# Designing a minibinder for a Nakamurella BON domain

The target is a BON domain-containing protein from unclassified Nakamurella.

Target sequence: MREIVKRADDRLADTVLAALKAEPSLAGDQTFVTVDGGAATLYGRVHSEAEADLAERVALATPGIVAVAQAMFVSRRVRGTDSDIARTAAQGLLRATDVPEGISATVRHHVLTLTGVVDSQFQRAAACRAVRDIEEAQIIVNAITVRSERALSVRQAV

Starting binder: SKVRLNLGPLFEIFDDIDPDNYSDEELEKKLRLAEKKIKKSLKKKGMSPKSVKKVGKFGKKAMKKGYLSYLNGFDEEKFKKAIN

Structure prediction before any mutation:
């Protein structure tokens, strides 16, 4: 019973993925699909909200799909170097009124990482918001620490 | 008739997690908060209590998958399948 349901879900995921790959508007995107009991999760990267909406519509249109969760990140198409992205991020941080000084933005392979120490979770979240709309950053990692926060330092084996 | 969840806007819930130093409990706390927000939205749309519970759990699992893939990178095997 469980094996038959798992195989059906895997075929549905492949069908949805193939349908997404057939859409010209999604050709440059990183889209992934899993299905569990006919409920599809869409994740990965698209370049606009319109592309995310299209991906959702495609999945919903697939026979056998009864639910769709759109968990994709919108990241505009990558242009410019890692240095260009980091410079734009630094300027965004300087312009933000609720972001303190001392926050660094580094970029490697279009992954933007924020580091530094702030006094509150509000400031930490504000720093991410200050750079979240940078079109060229595929992923934003918020590695800022909060001075008043006592984090448990137990690192997890992956 | 089909269930539709747009979880993209909810990812900011994770903005204060340290991606290099977080516990399972810390992540689970954020996922429970996300689930609560999803359930609240579904109740506003008039969904039955049984459906709210079921769809809320589905949304929580989807949030975890989306966030961990975003944060830790994609599984290499799934990535190759997705681009081929």
């Amino acid at each position: 019973m469980r094996e038959i349901v798992k195989r059906a879900d895997d075929r549905l995921a492949d069908t949805v993925l193939a349908a997404l790959k057939a859409e010209p508007s999604l050709a440059g995107d990183q889209t992934f699909v899993t299905v569990d009991g006919g409920a599809a999760t869409l994740y990965g990267r698209v370049h606009s909200e319109a592309e995310a909406d299209l991906a959702e519509r495609v999945a919903l249109a697939t026979p056998g799909i009864v639910a769709v969760a759109q968990a994709m990140f919108v990241s505009r198409r990558v242009r410019g170097t890692d240095s260009d992205i980091a410079r734009t991020a630094a300027q965004g941080l300087l312009r933000a009124t609720d972001v303190p000084e001392g926050i660094s933005a580094t970029v490697r392979h279009h992954v933007l990482t924020l580091t530094g120490v702030v006094d509150s979770q509000f400031q930490r979240a504000a720093a991410c918001r200050a750079v979240r709309d940078i079109e060229e950053a595929q992923i934003i990692v918020n590695a800022i620490t909060v001075r008043s926060e006592r984090a448990l330092s137990v690192r997890q084996a992956v | 008739s089909k269930v539709r969840l747009n979880l993209g806007p909810l990812f900011e819930i994770f903005d204060d997690i340290d991606p290099d130093n977080y516990s399972d409990e810390e992540l689970e706390k954020k996922l429970r908060l996300a689930e609560k927000k999803i359930k609240k939205s579904l109740k506003k749309k008039g969904m039955s209590p049984k459906s709210v519970k079921k769809v809320g759990k589905f949304g929580k699992k989807a949030m975890k998958k989306g966030y961990l893939s975003y944060l830790n990178g994609f599984d290499e095997e799934k990535f190759k399948k997705a681009i081929n």

Every structure and binding outcome here is a prediction, with no laboratory measurement behind it.

## Trial 1

Q: Binder Leu7 rests against target Ala71 and forms a backbone hydrogen bond with target Gln70. Is Leu7Lys a good or bad idea for binding?

A: A bad idea; predicted binding drops sharply. No reliable bound structure emerges, probably because a charged side chain suits this nonpolar spot poorly. The starting binder remains the parent sequence.

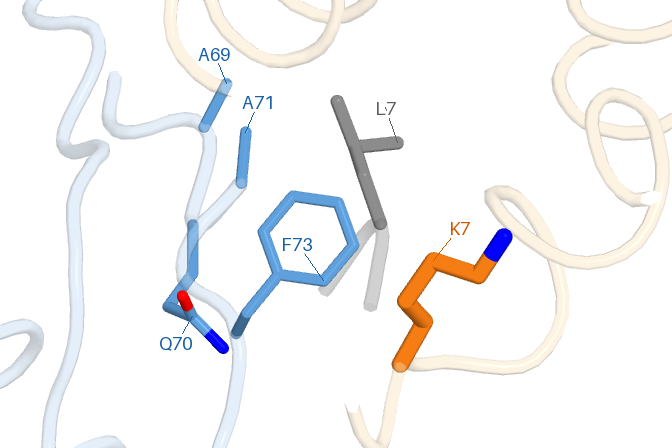
Leu7Lys near target Ala69, Gln70, Ala71 and Phe73, with the old side chain gray, the new one orange and target residues blue. These views use one predicted model apiece and draw its polar contacts as dashes; the text follows the consensus of the predictions, so the two can differ.

## Trial 2

Q: Binder Ala62 sits against target Thr41, while binder Asn84 only grazes target Lys21. Rate Ala62Asn with Asn84Leu: helps, hurts or neutral?

A: The pair hurts predicted binding badly and is dropped. The binder cannot be placed with confidence. Asparagine may crowd Thr41, but neither substitution can be blamed individually.

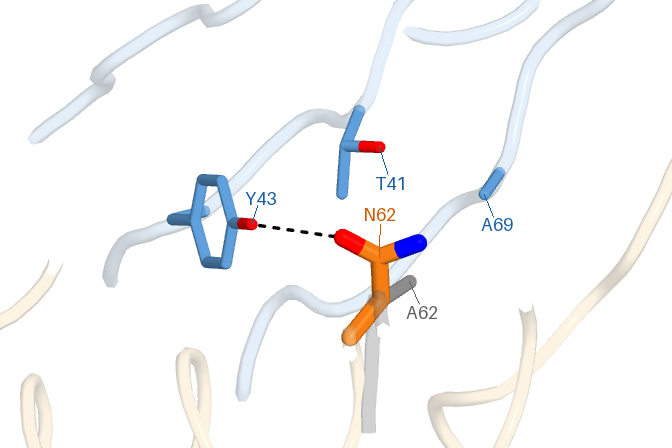
Ala62Asn near target Thr41, Tyr43 and Ala69.

## Trial 3

Q: Binder Phe58 covers target Ala39, Ala40, Ala67, Val68 and Ala69. Suppose Phe58Glu were present. Would this be a poorer binder?

A: Yes, a far poorer one by prediction, so Phe58 stays. The glutamate lies near target Asp36, and the binder shifts. Lost hydrophobic cover and repulsion between negative charges probably both contribute.

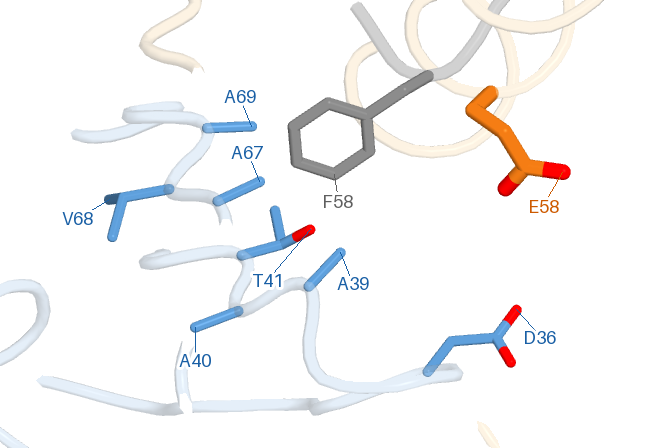
Phe58Glu near target Asp36, Ala39, Ala40, Thr41, Ala67, Val68 and Ala69.

## Trial 4

Q: Val3, in the binder's strand, touches target Ala67 and makes backbone hydrogen bonds with target Val66 and Val68. Is Val3Pro a good or bad idea?

A: A bad idea; modelled affinity falls, and the parent sequence stands. Proline keeps the Ala67 contact and Val68 bond but, lacking a backbone NH, loses the bond to Val66. That likely weakens the pairing between binder and target strands.

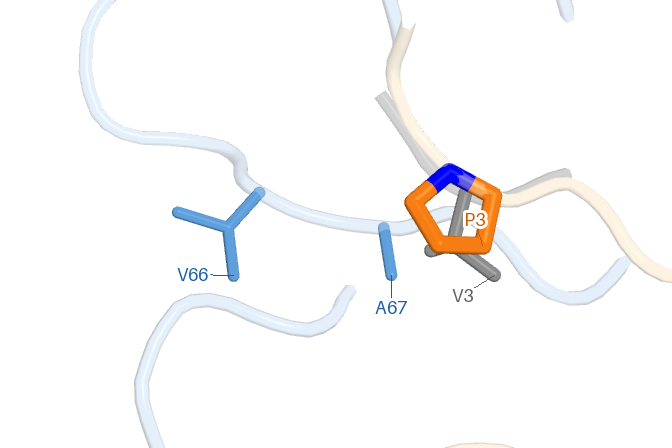
Val3Pro beside target Val66 and Ala67.

## Trial 5

Q: Binder Asp15 has no lasting target contact; binder Phe74 lies against target Phe32, Tyr43 and Gly44. Does Asp15Leu with Phe74Leu help, hurt or make no difference?

A: The predicted effect is about neutral, and neither is kept. Neither leucine holds a target contact, but the binder shifts and its Tyr70 gains a backbone hydrogen bond to target Arg45. This may offset losing the ring.

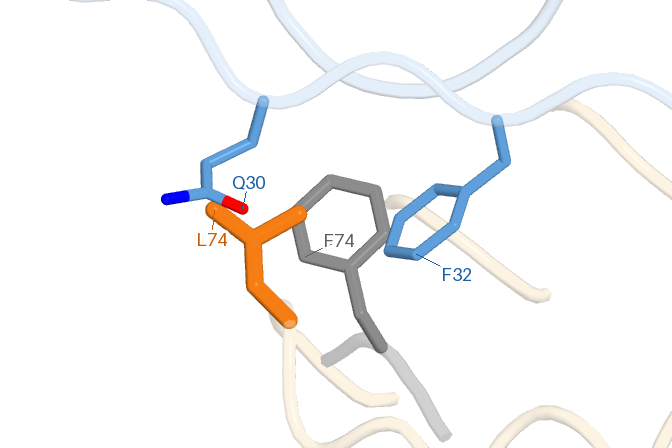
Phe74Leu near target Gln30 and Phe32.

## Trial 6

Q: Ile17, in a binder loop, makes no consistent contact with the target. Would Ile17Val weaken binding?

A: No, it is predicted to strengthen it, and this variant becomes the parent sequence. Val17 also stays clear of the target, although binder Phe79 now meets target Gln30. The contacts do not readily explain the gain.

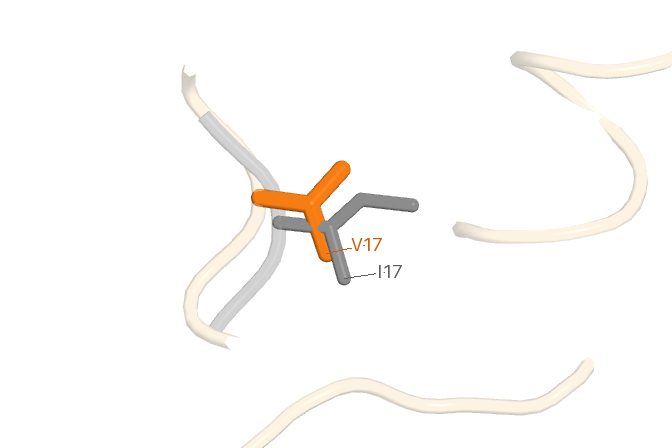
Ile17Val, with no target residue close enough to be drawn.

## Trial 7

Q: Binder Ala82 nestles against target Phe32, and its backbone hydrogen-bonds to target Lys21. Ala82Glu: good idea or bad?

A: Bad; computed affinity falls steeply, so Ala82 stays. Glu82 holds neither contact, and binder Phe79 leaves target Gln30. A new salt bridge from binder Lys61 to target Asp36 does not compensate. A larger, charged residue probably fits poorly beside Phe32.

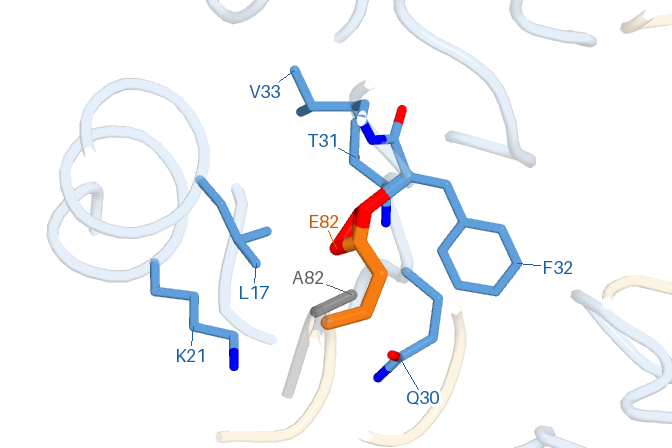
Ala82Glu near target Leu17, Lys21, Gln30, Thr31, Phe32 and Val33.

## Trial 8

Q: Binder Ala62 leans on target Thr41. How would you rate Ala62Ser: helpful, harmful or neutral?

A: Helpful, by prediction, and it joins the parent sequence. Serine keeps the packing and adds a hydrogen bond to Thr41. The binder shifts, giving up some contacts while its Phe74 gains others with target Gln30 and Arg45. A small hydroxyl side chain seems to suit a site where the bulkier asparagine may not have fitted.

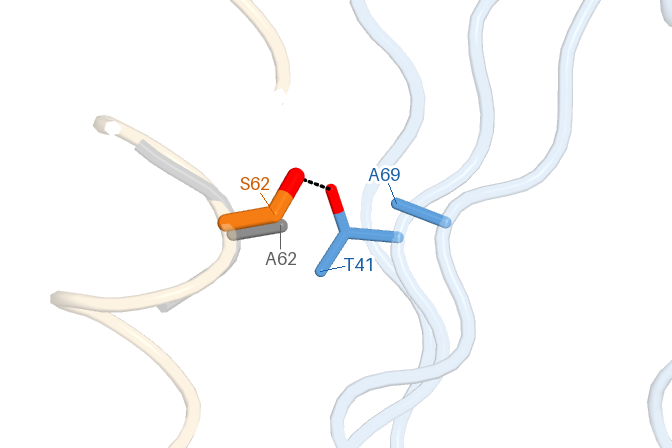
Ala62Ser beside target Thr41 and Ala69.

## Trial 9

Q: Binder Phe11 lies against target Ala71 and Phe73. With Phe11Gln present, would the design bind less well?

A: Yes, it is expected to, so Phe11 stays. Glutamine still touches Phe73 and hydrogen-bonds to the backbone of target Ala71 and Met72, but the binder moves and its Phe74 loses contact with Phe73. Those bonds apparently cannot replace aromatic packing.

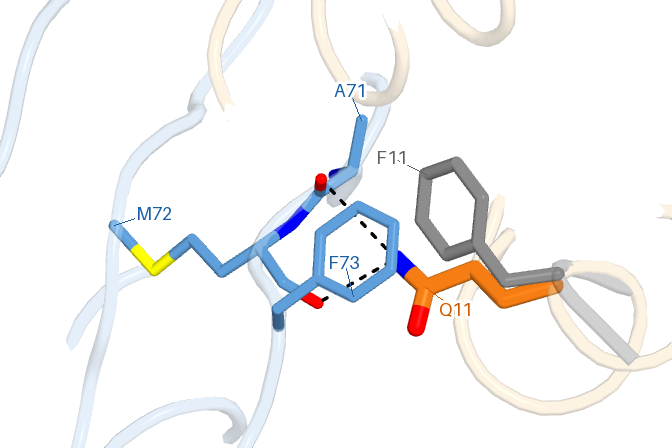
Phe11Gln beside target Ala71, Met72 and Phe73.

## Trial 10

Q: Binder Val3 pairs through its backbone with target Val66 and Val68 and touches target Ala67. Is Val3Ile a good or bad idea?

A: Neither, really. Predicted binding holds steady, and the parent sequence is unchanged. Isoleucine makes the same contacts, so its extra carbon seems to add little.

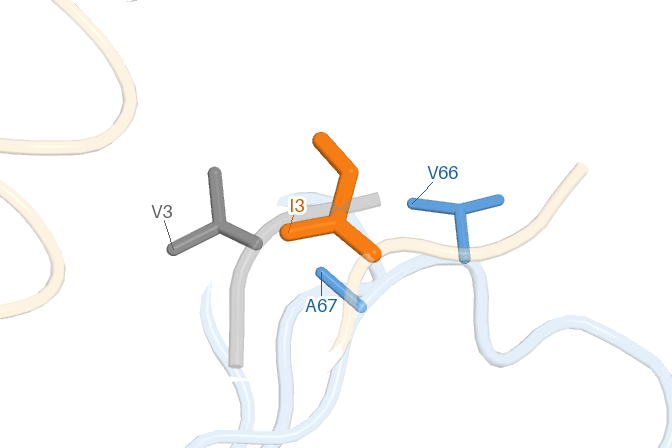
Val3Ile beside target Val66 and Ala67.

## Trial 11

Q: Binder Asp18 sits in a loop without a stable target contact. Rate Asp18Glu: helps, hurts or neutral?

A: Neutral in the model, and it is not adopted. Glutamate preserves the charge and likewise finds no lasting partner on the target, which probably explains the indifference.

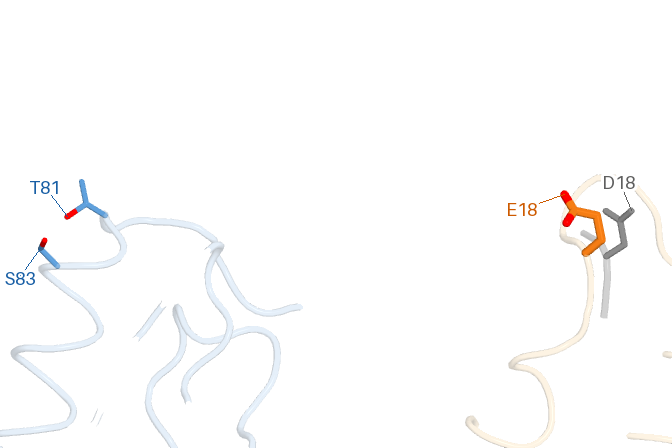
Asp18Glu, with target Thr81 and Ser83.

## Trial 12

Q: Binder Val3 pairs with target Val66 and Val68 and touches Ala67; binder Lys65 hydrogen-bonds to target Thr34 and touches Thr41. Suppose Val3Ile and Lys65Tyr were both present. Would binding be poorer?

A: No, it is predicted to be better, and both enter the parent sequence. Ile3 keeps valine's contacts, while Tyr65 settles against target Thr34 and Tyr43. As the binder shifts, its Lys61 forms a salt bridge with target Asp36, its Phe58 reaches target Ala67 and its Phe79 meets target Phe32. Since Val3Ile alone was neutral, the tyrosine likely drives the gain, perhaps by laying a broad ring across the target's strands.

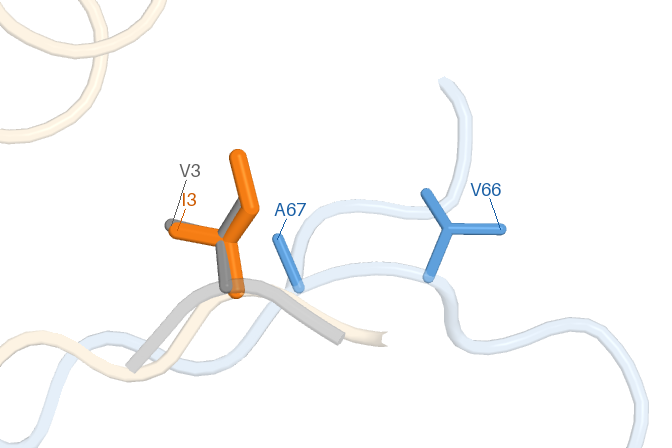
Val3Ile, one of the two substitutions, beside target Val66 and Ala67.

## Trial 13

Q: Binder Ile3 contacts target Ala67 and bonds to the backbone of target Val66 and Val68. Would Ile3Leu be a good idea or a bad one?

A: Neither; computed affinity is about the same, and Ile3 stays. Leucine preserves these contacts, though binder Phe58 slips off Ala67. Backbone pairing appears to matter more here than the exact aliphatic shape.

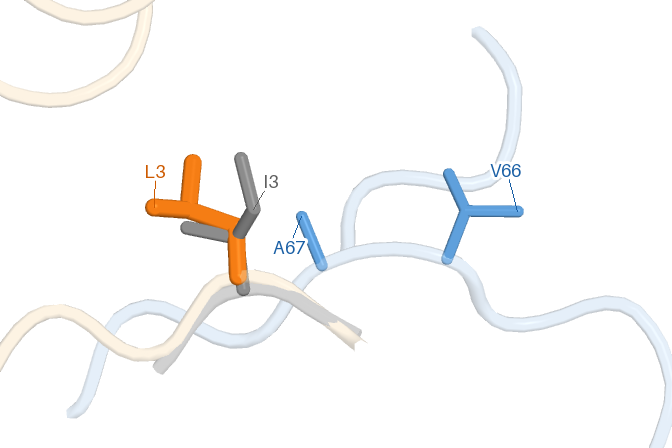
Ile3Leu beside target Val66 and Ala67.

## Trial 14

Q: Glu12, in the binder's first helix, has no persistent target contact. Is Glu12Ile helpful, harmful or neutral?

A: Very harmful to predicted binding, so it is discarded. Ile12 makes no lasting contact either, yet the binder moves and its Phe58 loses target Ala67 and Val68. The cause is unclear, though isoleucine might disturb the binder's own fold.

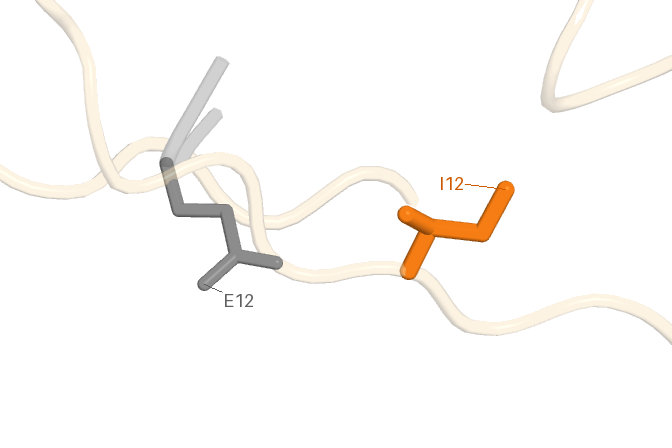
Glu12Ile, with no target residue near enough to be shown.

## Trial 15

Q: Binder Gly8 just brushes target Gln70 and Met72, and binder Val17 has no regular contact. Would Gly8Ala with Val17Leu make a poorer binder?

A: No, one about as good as before by prediction, and the parent sequence stands. Ala8 forms a backbone hydrogen bond with Gln70, while Leu17 stays off the target. Binder Leu7 gains target Ala69 as binder Phe58 loses target Ala67, so the changes may balance out.

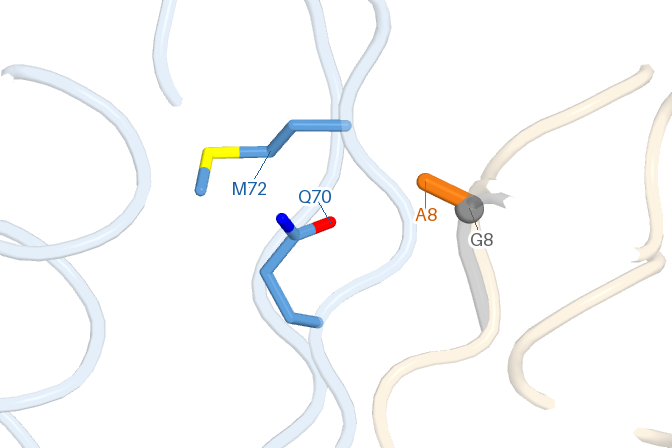
Gly8Ala beside target Gln70 and Met72.

## The final design

The best design comes from trial 12 and carries Val3Ile, Ile17Val, Ala62Ser and Lys65Tyr. It is predicted to bind far better than the starting binder, with a confidently modelled interface.

Final binder: SKIRLNLGPLFEIFDDVDPDNYSDEELEKKLRLAEKKIKKSLKKKGMSPKSVKKVGKFGKKSMKYGYLSYLNGFDEEKFKKAIN

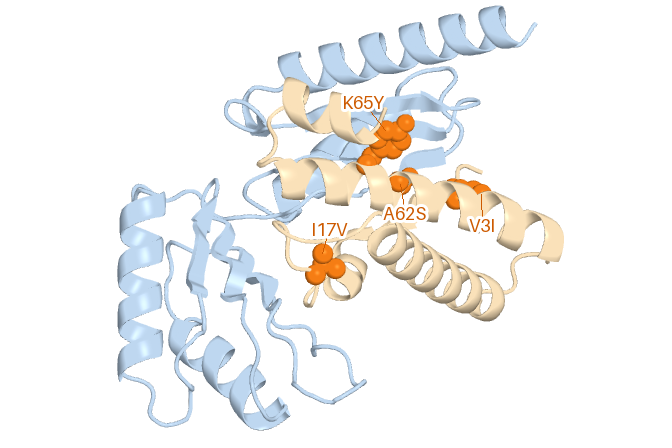
The whole final complex, with the target pale blue, the binder pale orange and side chains that differ from the start as orange spheres.

## What this target wants from a binder

The predictions favor a binder whose backbone at positions 3, 5 and 7 pairs with target Val66, Val68 and Gln70. Valine, isoleucine and leucine all serve at position 3. Nearby, binder Arg4 forms a salt bridge with target Glu56, though it was never varied.

They also favor hydrophobic side chains over the target's alanine-rich surface: binder Leu7 and Phe11 at target Ala71, and binder Phe58 across target Ala39, Ala40 and Ala67 to Ala69. Binder position 62 does well with a small hydroxyl for target Thr41, and position 65 with tyrosine against target Thr34 and Tyr43. Binder position 82 prefers alanine to glutamate.

The models argue against proline at binder position 3, charge at 7, 58 or 82, and trading the ring at 11 for glutamine. Positions without target contacts also need care, since substitutions at binder 12 and 17 move predicted binding in opposite directions.